Engineer: The target is the cysteine-rich CPXCG protein from Sulfurospirillum.

Target sequence: MNHTLFDKTITCPYCWESFSIFIEPSLELGECYVEDCYVCCRPMEIYIASKDDDLIEIRIQRIEGNAF

Starting antibody Fv, numbered sequentially along each chain: VH: QVQLVQSGAEVKKPGSSVKVSCKASGYTFSSRAIHWVRQAPGQGLEWIGYILLAYDDIEYNQNFKDKATITADESTNTAYMELSSLRSEDTAFYFCARRHPTLDYWGQGTTVTVSS VL: DIQLTQSPSSLSASVGDRVTMSCKSSQSLLEFEGFANLFAWYQQKPGKAPKLLIYWVDTLQSGVPSRFSGSGSGTDFTLTISSLQPEDIATYYCHQDQSGYTFGGGTKLEIK

Backbone model:
Amino acid sequence: MNHTLFDKTITCPYCWESFSIFIEPSLELGECYVEDCYVCCRPMEIYIASKDDDLIEIRIQRIEGNAF
Amino acid sequence: QVQLVQSGAEVKKPGSSVKVSCKASGYTFSSRAIHWVRQAPGQGLEWIGYILLAYDDIEYNQNFKDKATITADESTNTAYMELSSLRSEDTAFYFCARRHPTLDYWGQGTTVTVSS
Amino acid sequence: DIQLTQSPSSLSASVGDRVTMSCKSSQSLLEFEGFANLFAWYQQKPGKAPKLLIYWVDTLQSGVPSRFSGSGSGTDFTLTISSLQPEDIATYYCHQDQSGYTFGGGTKLEIK
């Protein structure tokens, strides 16, 4: 496996627990995938918001948005 | 290409019901929610509810909980919204929309007119 | 649910003008590193469905002209059209789906 896996500390938008996830380096700018929260099992949408050299910025939202 | 095509205009009498359809194409239907939004004549936009089949998730605006019933048929890629006990105040345009990352593709709208 | 108040309710400008309109939320929208801020702008022409212009406060939807931009944070958000075109006649709605799914009352934009 020749890809560098990126560890990102994220916070679940449903349960507010923080943990690390692996971001596949091969994902392109603007791509989205769904990851179930390790703690609450709810689906988080993870978007690649910017990709610059070895830096990846992501944006996370609930699959249906909303509510506090 | 994502497309949402809604059923045609309806003219209904008070007390009756109506079922509006929204046929989706161009994406995996069950993987994204279909939301319903209404717009009374000359008014703004009001969210009704959504259905997301992949997670058996259906949610309603509290104001529509006793008015609207949202269903879907994955075999035909079609979402439905039924409005019951129609009143003149239910006269509006009704839109379906897909969410990815917010309401990005909308149906053309269905006019429901409730009159005596 | 978070309520959104748009101002002005109507606005008139000339082709080529820079146009701004405002949306104010009743509560601060959540802003955390890595989270999408669930605030969007829509354009609606008479008899048509709304069209997504901007999501996540400032991200331009694919196919939307670059003269449209969004900005803001907390409770105060702005849609800007850098050089108004005749086809921009529409009503503009802000929207949030962080607490409820609510829309502003709209800003009707007309060309002088």

Analyst: All the structures and outcomes here come from a model's predictions, not from experiments.

Engineer: The first design is light-chain L30→I, in CDR-L1, where the leucine rests against target F68. What happens?

Analyst: Computed binding is about the same, so the parent sequence stays. Isoleucine keeps F68 and also reaches target W16. Either greasy side chain seems to suit these aromatic neighbours.

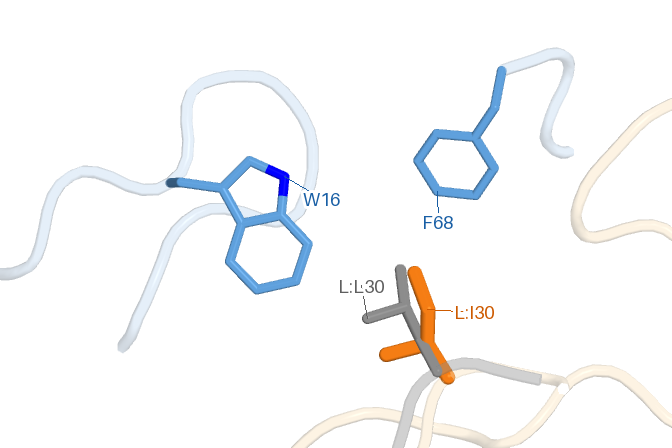
Light-chain L30→I with target W16 and F68; in close-ups the old side chain is gray, the new one orange and the target's residues blue. These views use one predicted model apiece and draw its polar contacts as dashes; the text counts only contacts that most of the models share.

Engineer: Suppose light-chain L30→I comes with A36→L in the same loop. A36 forms a backbone hydrogen bond with target I60.

Analyst: The pair is expected neither to help nor to hurt, and is not kept. Light-chain L36 lies against target R59, I60 and Q61 without the backbone bond, while I30 touches W16 instead of F68. Nearby hydrogen bonds also shift, so gains and losses may cancel.

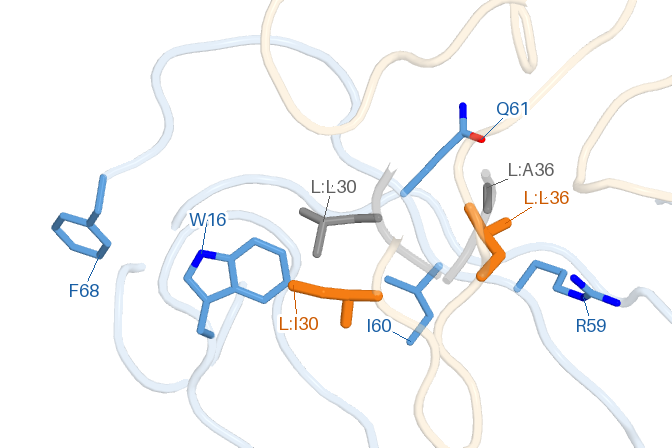
Light-chain A36→L and L30→I with target W16, R59, I60, Q61 and F68.

Engineer: What about heavy-chain L52→K? That CDR-H2 leucine sits against target I63 and E64.

Analyst: This design is expected to be a weaker binder than the parent sequence. Lysine forms salt bridges with target E45 and E64, but the I63 contact goes, as does a backbone bond between light-chain Q98 and target A67. Charged groups are costly to pull out of water, and the bridges may not repay that and the lost packing.

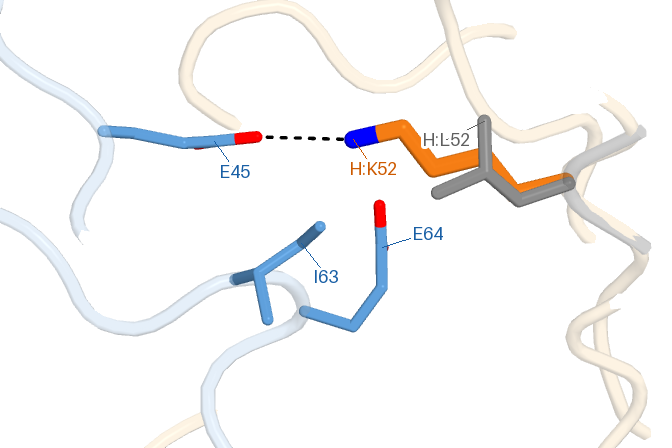
Heavy-chain L52→K with target E45, I63 and E64, the old binder laid onto the new pose.

Engineer: Light-chain W56, in CDR-L2, lies against target Y47 and R59 and hydrogen-bonds to Q61. How does W56→L fare?

Analyst: Computed binding goes down sharply, and the complex can no longer be placed reliably. Tryptophan offers a broad aromatic face and a ring NH that donates a hydrogen bond. Leucine has neither, which suggests that hydrophobicity alone is not enough here.

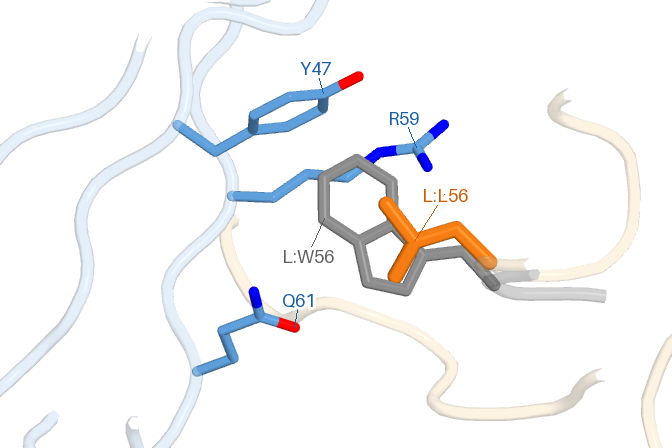
Light-chain W56→L with target Y47, R59 and Q61.

Engineer: And light-chain D97→V, in CDR-L3? The aspartate's backbone bonds to that of target N66.

Analyst: Expected affinity hardly moves, and the parent sequence stands. Valine only grazes target G65 and N66. The original contact did not use the acidic side chain, and the backbone bond itself seems to contribute little.

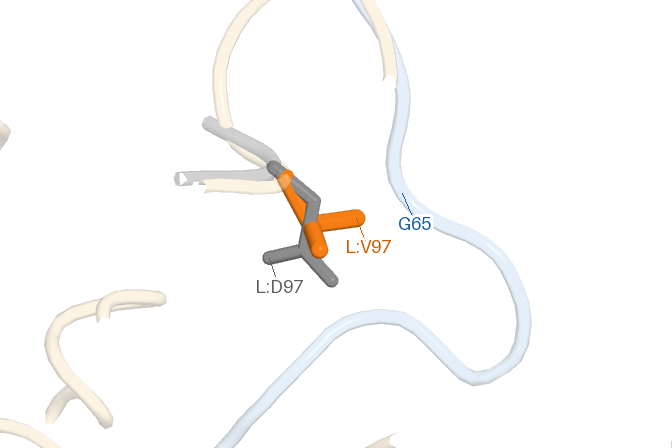
Light-chain D97→V with target G65.

Engineer: Now take heavy-chain A33→T together with L52→K. A33, in CDR-H1, touches target E64, and L52 touches I63 and E64.

Analyst: The combination is expected to hurt badly, with no trustworthy binding arrangement left. L52→K alone did less predicted harm, so threonine probably adds to the damage, perhaps by crowding target E64 with its branched side chain. We have no design with A33→T alone to confirm that.

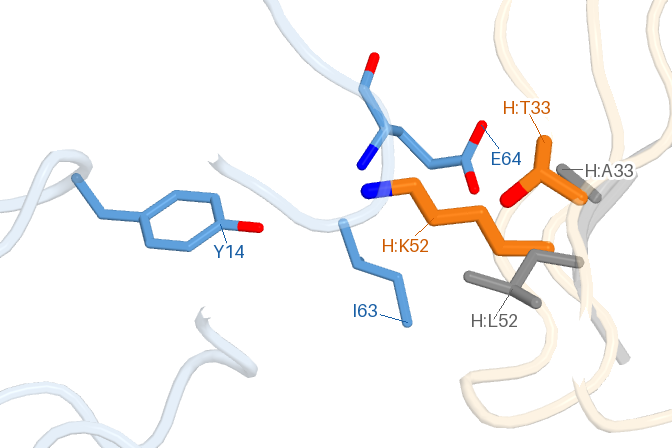
Heavy-chain L52→K and A33→T with target Y14, I63 and E64, the variant laid onto the earlier design's pose.

Engineer: How about heavy-chain R99→H with light-chain L38→N? R99, in CDR-H3, bonds to the backbone of target I63 and leans on E64. L38, in CDR-L1, contacts target Q61 and G65.

Analyst: These mutations are expected to reduce affinity, and the modelled position becomes uncertain. Histidine is shorter than arginine and mostly neutral, while asparagine replaces a nonpolar surface with a polar one. Either could be responsible.

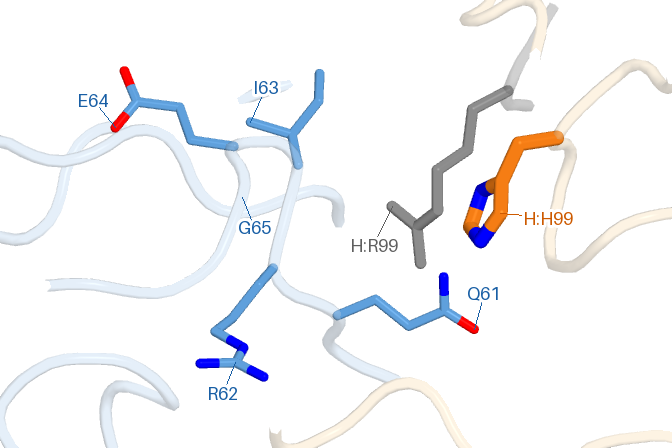
Heavy-chain R99→H with target Q61, R62, I63, E64 and G65.

Engineer: Light-chain Y101, in CDR-L3, hydrogen-bonds to the backbone of target E64, and both bonds to and lies against N66. What does Y101→N do?

Analyst: Computed binding stays roughly level, and the mutation is not adopted. Asparagine has no lasting contact with the target, so the contacts don't explain why it is tolerated. The tyrosine may matter less than its bonds suggest.

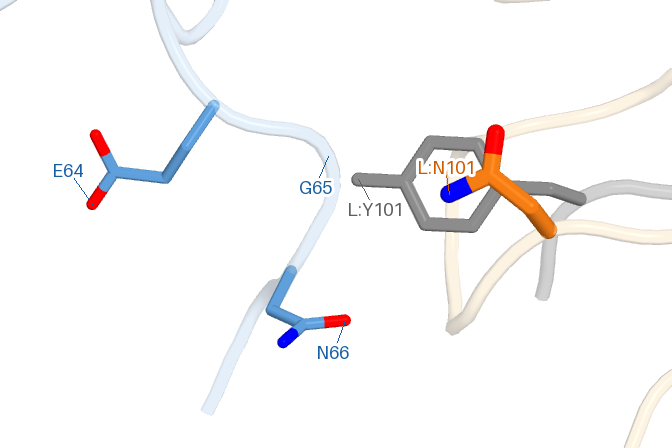
Light-chain Y101→N with target E64, G65 and N66.

Engineer: Next is light-chain G34→N, in CDR-L1. The glycine pairs its backbone with that of target I60.

Analyst: Computed binding goes up, and this design becomes the parent sequence. Asparagine keeps the backbone bond and adds contact with target I58. It tolerates many of the backbone shapes that glycine adopts, so it probably supplies extra surface without disturbing the loop's fit against the target strand.

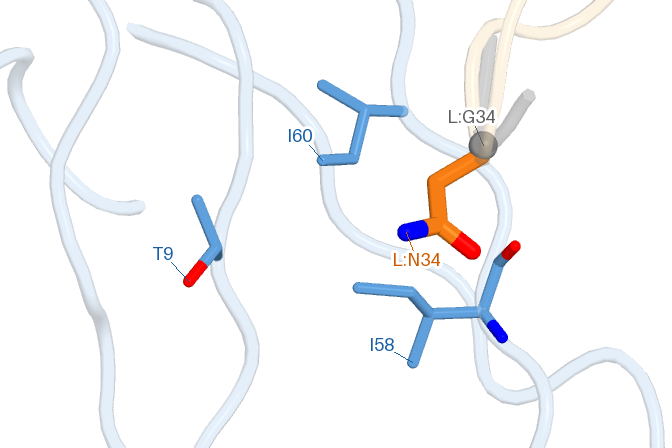
Light-chain G34→N with target T9, I58 and I60.

Engineer: On either side of it, what about light-chain E33→P and F35→L? E33 has no consistent target contact, and F35 rests on target P13.

Analyst: Together they are expected to enhance affinity, and both join the parent sequence. Leucine touches target P13 and W16, and light-chain N34 gains a hydrogen bond to the backbone of target T9. Proline makes no stable contact here but may stiffen the loop, while leucine may fit the nonpolar patch better. The credit can't be divided between them.

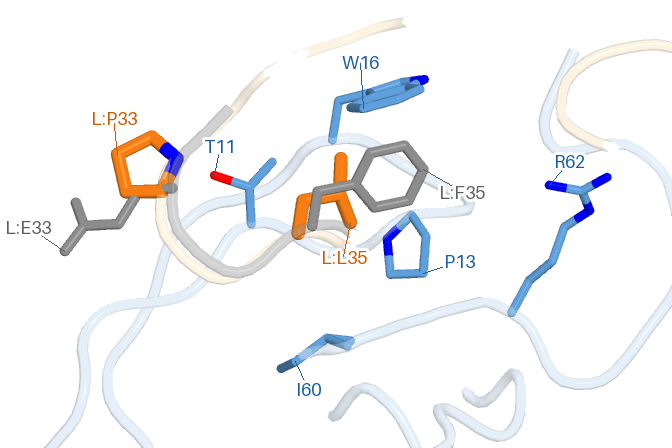
Light-chain F35→L and E33→P with target T11, P13, W16, I60 and R62.

Engineer: Consider heavy-chain Y50→P with R99→K. Y50, in CDR-H2, now lies against target E64 and bonds to the G65 backbone. R99 bonds to the target's I63 backbone and forms a salt bridge with E64.

Analyst: This is expected to be a much weaker binder. Proline loses steady contact, and lysine only brushes target Q61, E64 and G65. Heavy-chain A33 and H35 and light-chain Y101 all let go of E64 too, so the whole pocket around that glutamate seems to fail. Proline could distort the local backbone, and lysine lacks arginine's broad hydrogen-bonding tip, but neither effect is isolated.

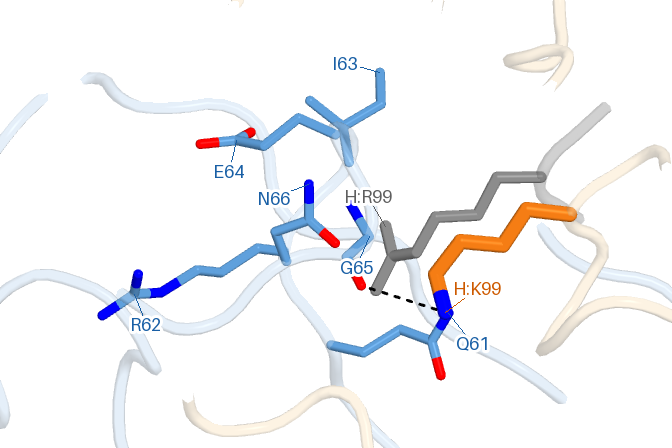
Heavy-chain R99→K with target Q61, R62, I63, E64, G65 and N66.

Engineer: What does light-chain Y101→H give? In this parent sequence the tyrosine hydrogen-bonds to target E64 and the G65 backbone.

Analyst: No real change in affinity is expected, so tyrosine stays. Histidine only skims target E64, while light-chain L35 picks up target I60. As with asparagine, losing the tyrosine's bonds appears to cost little.

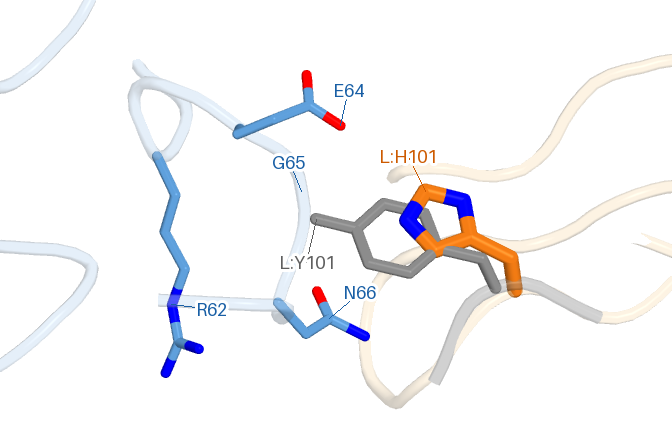
Light-chain Y101→H with target R62, E64, G65 and N66.

Engineer: And light-chain W56→D with G100→S? W56 still contacts target Y47, R59 and Q61, while G100, in CDR-L3, has no persistent partner.

Analyst: Computed binding goes down steeply, and no dependable pose emerges. Aspartate might seem a match for target R59, but it cannot cover Y47 as a large ring does. Losing tryptophan is the likelier cause, given the leucine result, although serine may contribute.

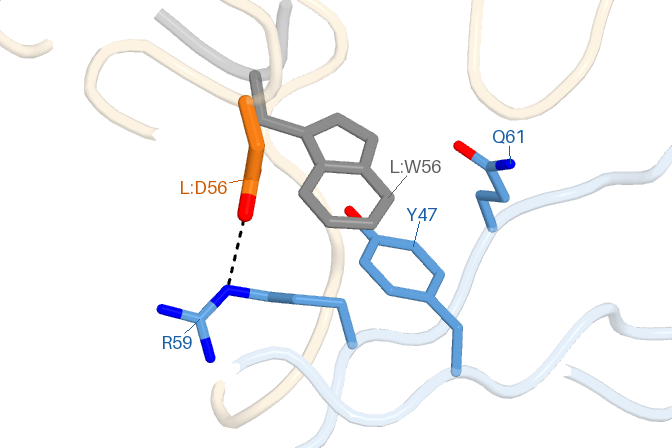
Light-chain W56→D with target Y47, R59 and Q61.

Engineer: Light-chain S99, in CDR-L3, only just reaches target R62. How does S99→N compare?

Analyst: It is expected to bind about as well as the parent sequence, which we keep. Asparagine finds no regular partner, and heavy-chain R99 ends up near the like-charged target R62 without evident cost. Light-chain position 99 looks peripheral.

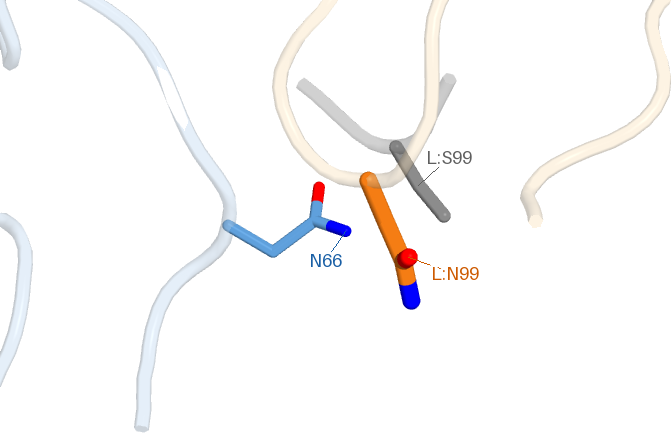
Light-chain S99→N with target N66.

Engineer: What about light-chain L38→P, where the leucine touches target Q61?

Analyst: Computed binding is essentially unchanged, and leucine is retained. Proline sits clear of the target, so that packing seems dispensable. This hints that heavy-chain R99→H drove the earlier paired loss, though asparagine at light-chain 38 could behave differently from proline.

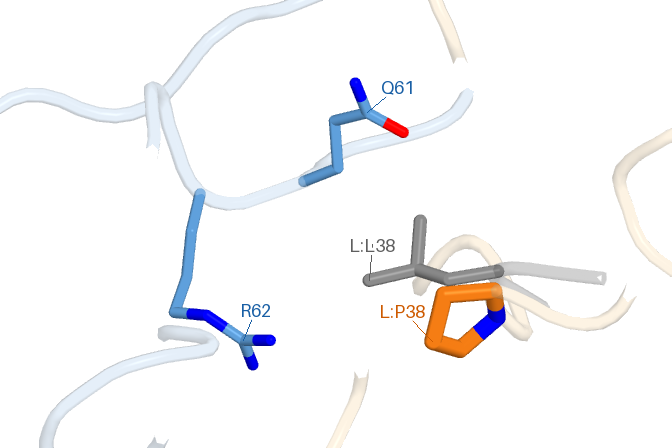
Light-chain L38→P with target Q61 and R62.

Engineer: Then there is heavy-chain P101→A with light-chain F32→G. P101, in CDR-H3, lies against target Y47, and its backbone bonds to Q61. F32, in CDR-L1, rests on target W16.

Analyst: The pair is expected to help, and both mutations are carried forward. Alanine keeps proline's contacts and adds a backbone hydrogen bond to target Y47, plausibly because it has the NH that proline lacks. Glycine gives up W16 and just grazes target T11. Heavy-chain R32 gains a bond to Y47 and light-chain W56 reaches target A49, while heavy-chain Y55 leaves target P43. The smaller residues may let the loops settle closer, but neither can be credited alone.

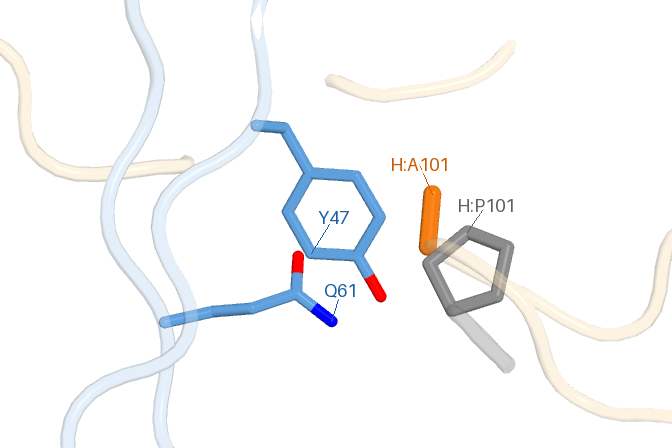
Heavy-chain P101→A with target Y47 and Q61.

Engineer: Which design is best overall?

Analyst: That last one, with light-chain F32→G, E33→P, G34→N and F35→L plus heavy-chain P101→A. It is expected to be a far stronger binder than the start, though confidence in its interface is only moderate.

Final sequence: VH: QVQLVQSGAEVKKPGSSVKVSCKASGYTFSSRAIHWVRQAPGQGLEWIGYILLAYDDIEYNQNFKDKATITADESTNTAYMELSSLRSEDTAFYFCARRHATLDYWGQGTTVTVSS VL: DIQLTQSPSSLSASVGDRVTMSCKSSQSLLEGPNLANLFAWYQQKPGKAPKLLIYWVDTLQSGVPSRFSGSGSGTDFTLTISSLQPEDIATYYCHQDQSGYTFGGGTKLEIK

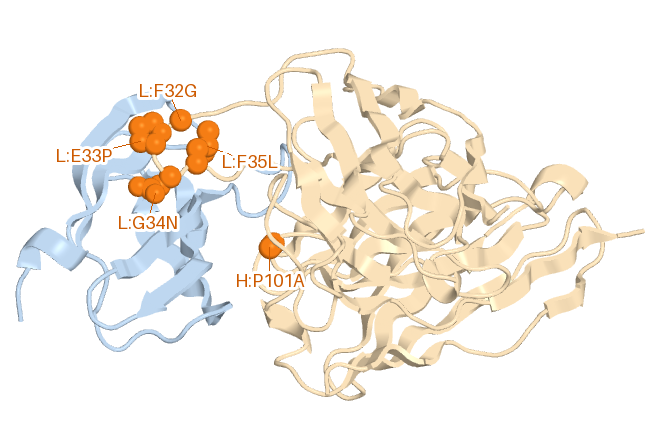
The whole final complex, with the target pale blue, the binder pale orange and side chains that differ from the start as orange spheres.

Engineer: So what does this target want from a binder?

Analyst: The predictions favor a large aromatic hydrogen-bond donor, tryptophan at light-chain 56, over target Y47, R59 and Q61. Beside it, they favor heavy-chain A101, with its backbone free to bond to Y47, while heavy-chain R32 bridges to target E45. Target E64 is best served by the existing heavy-chain pocket: small A33, hydrogen-bonding H35, aromatic Y50 and positive R99.

They also favor a CDR-L1 whose backbone pairs with target I60 and T11. There, light-chain N34 adds contact with target I58, and the set of G32, P33 and L35 places a nonpolar side chain against target P13 and W16. Light-chain 30, 38, 97, 99 and 101 tolerate the single mutations tried, without predicted gain.

The predictions argue against shrinking light-chain W56, putting lysine at heavy-chain 52 despite its salt bridges, or remodelling the E64 pocket, though the evidence on that pocket comes mostly from paired mutations.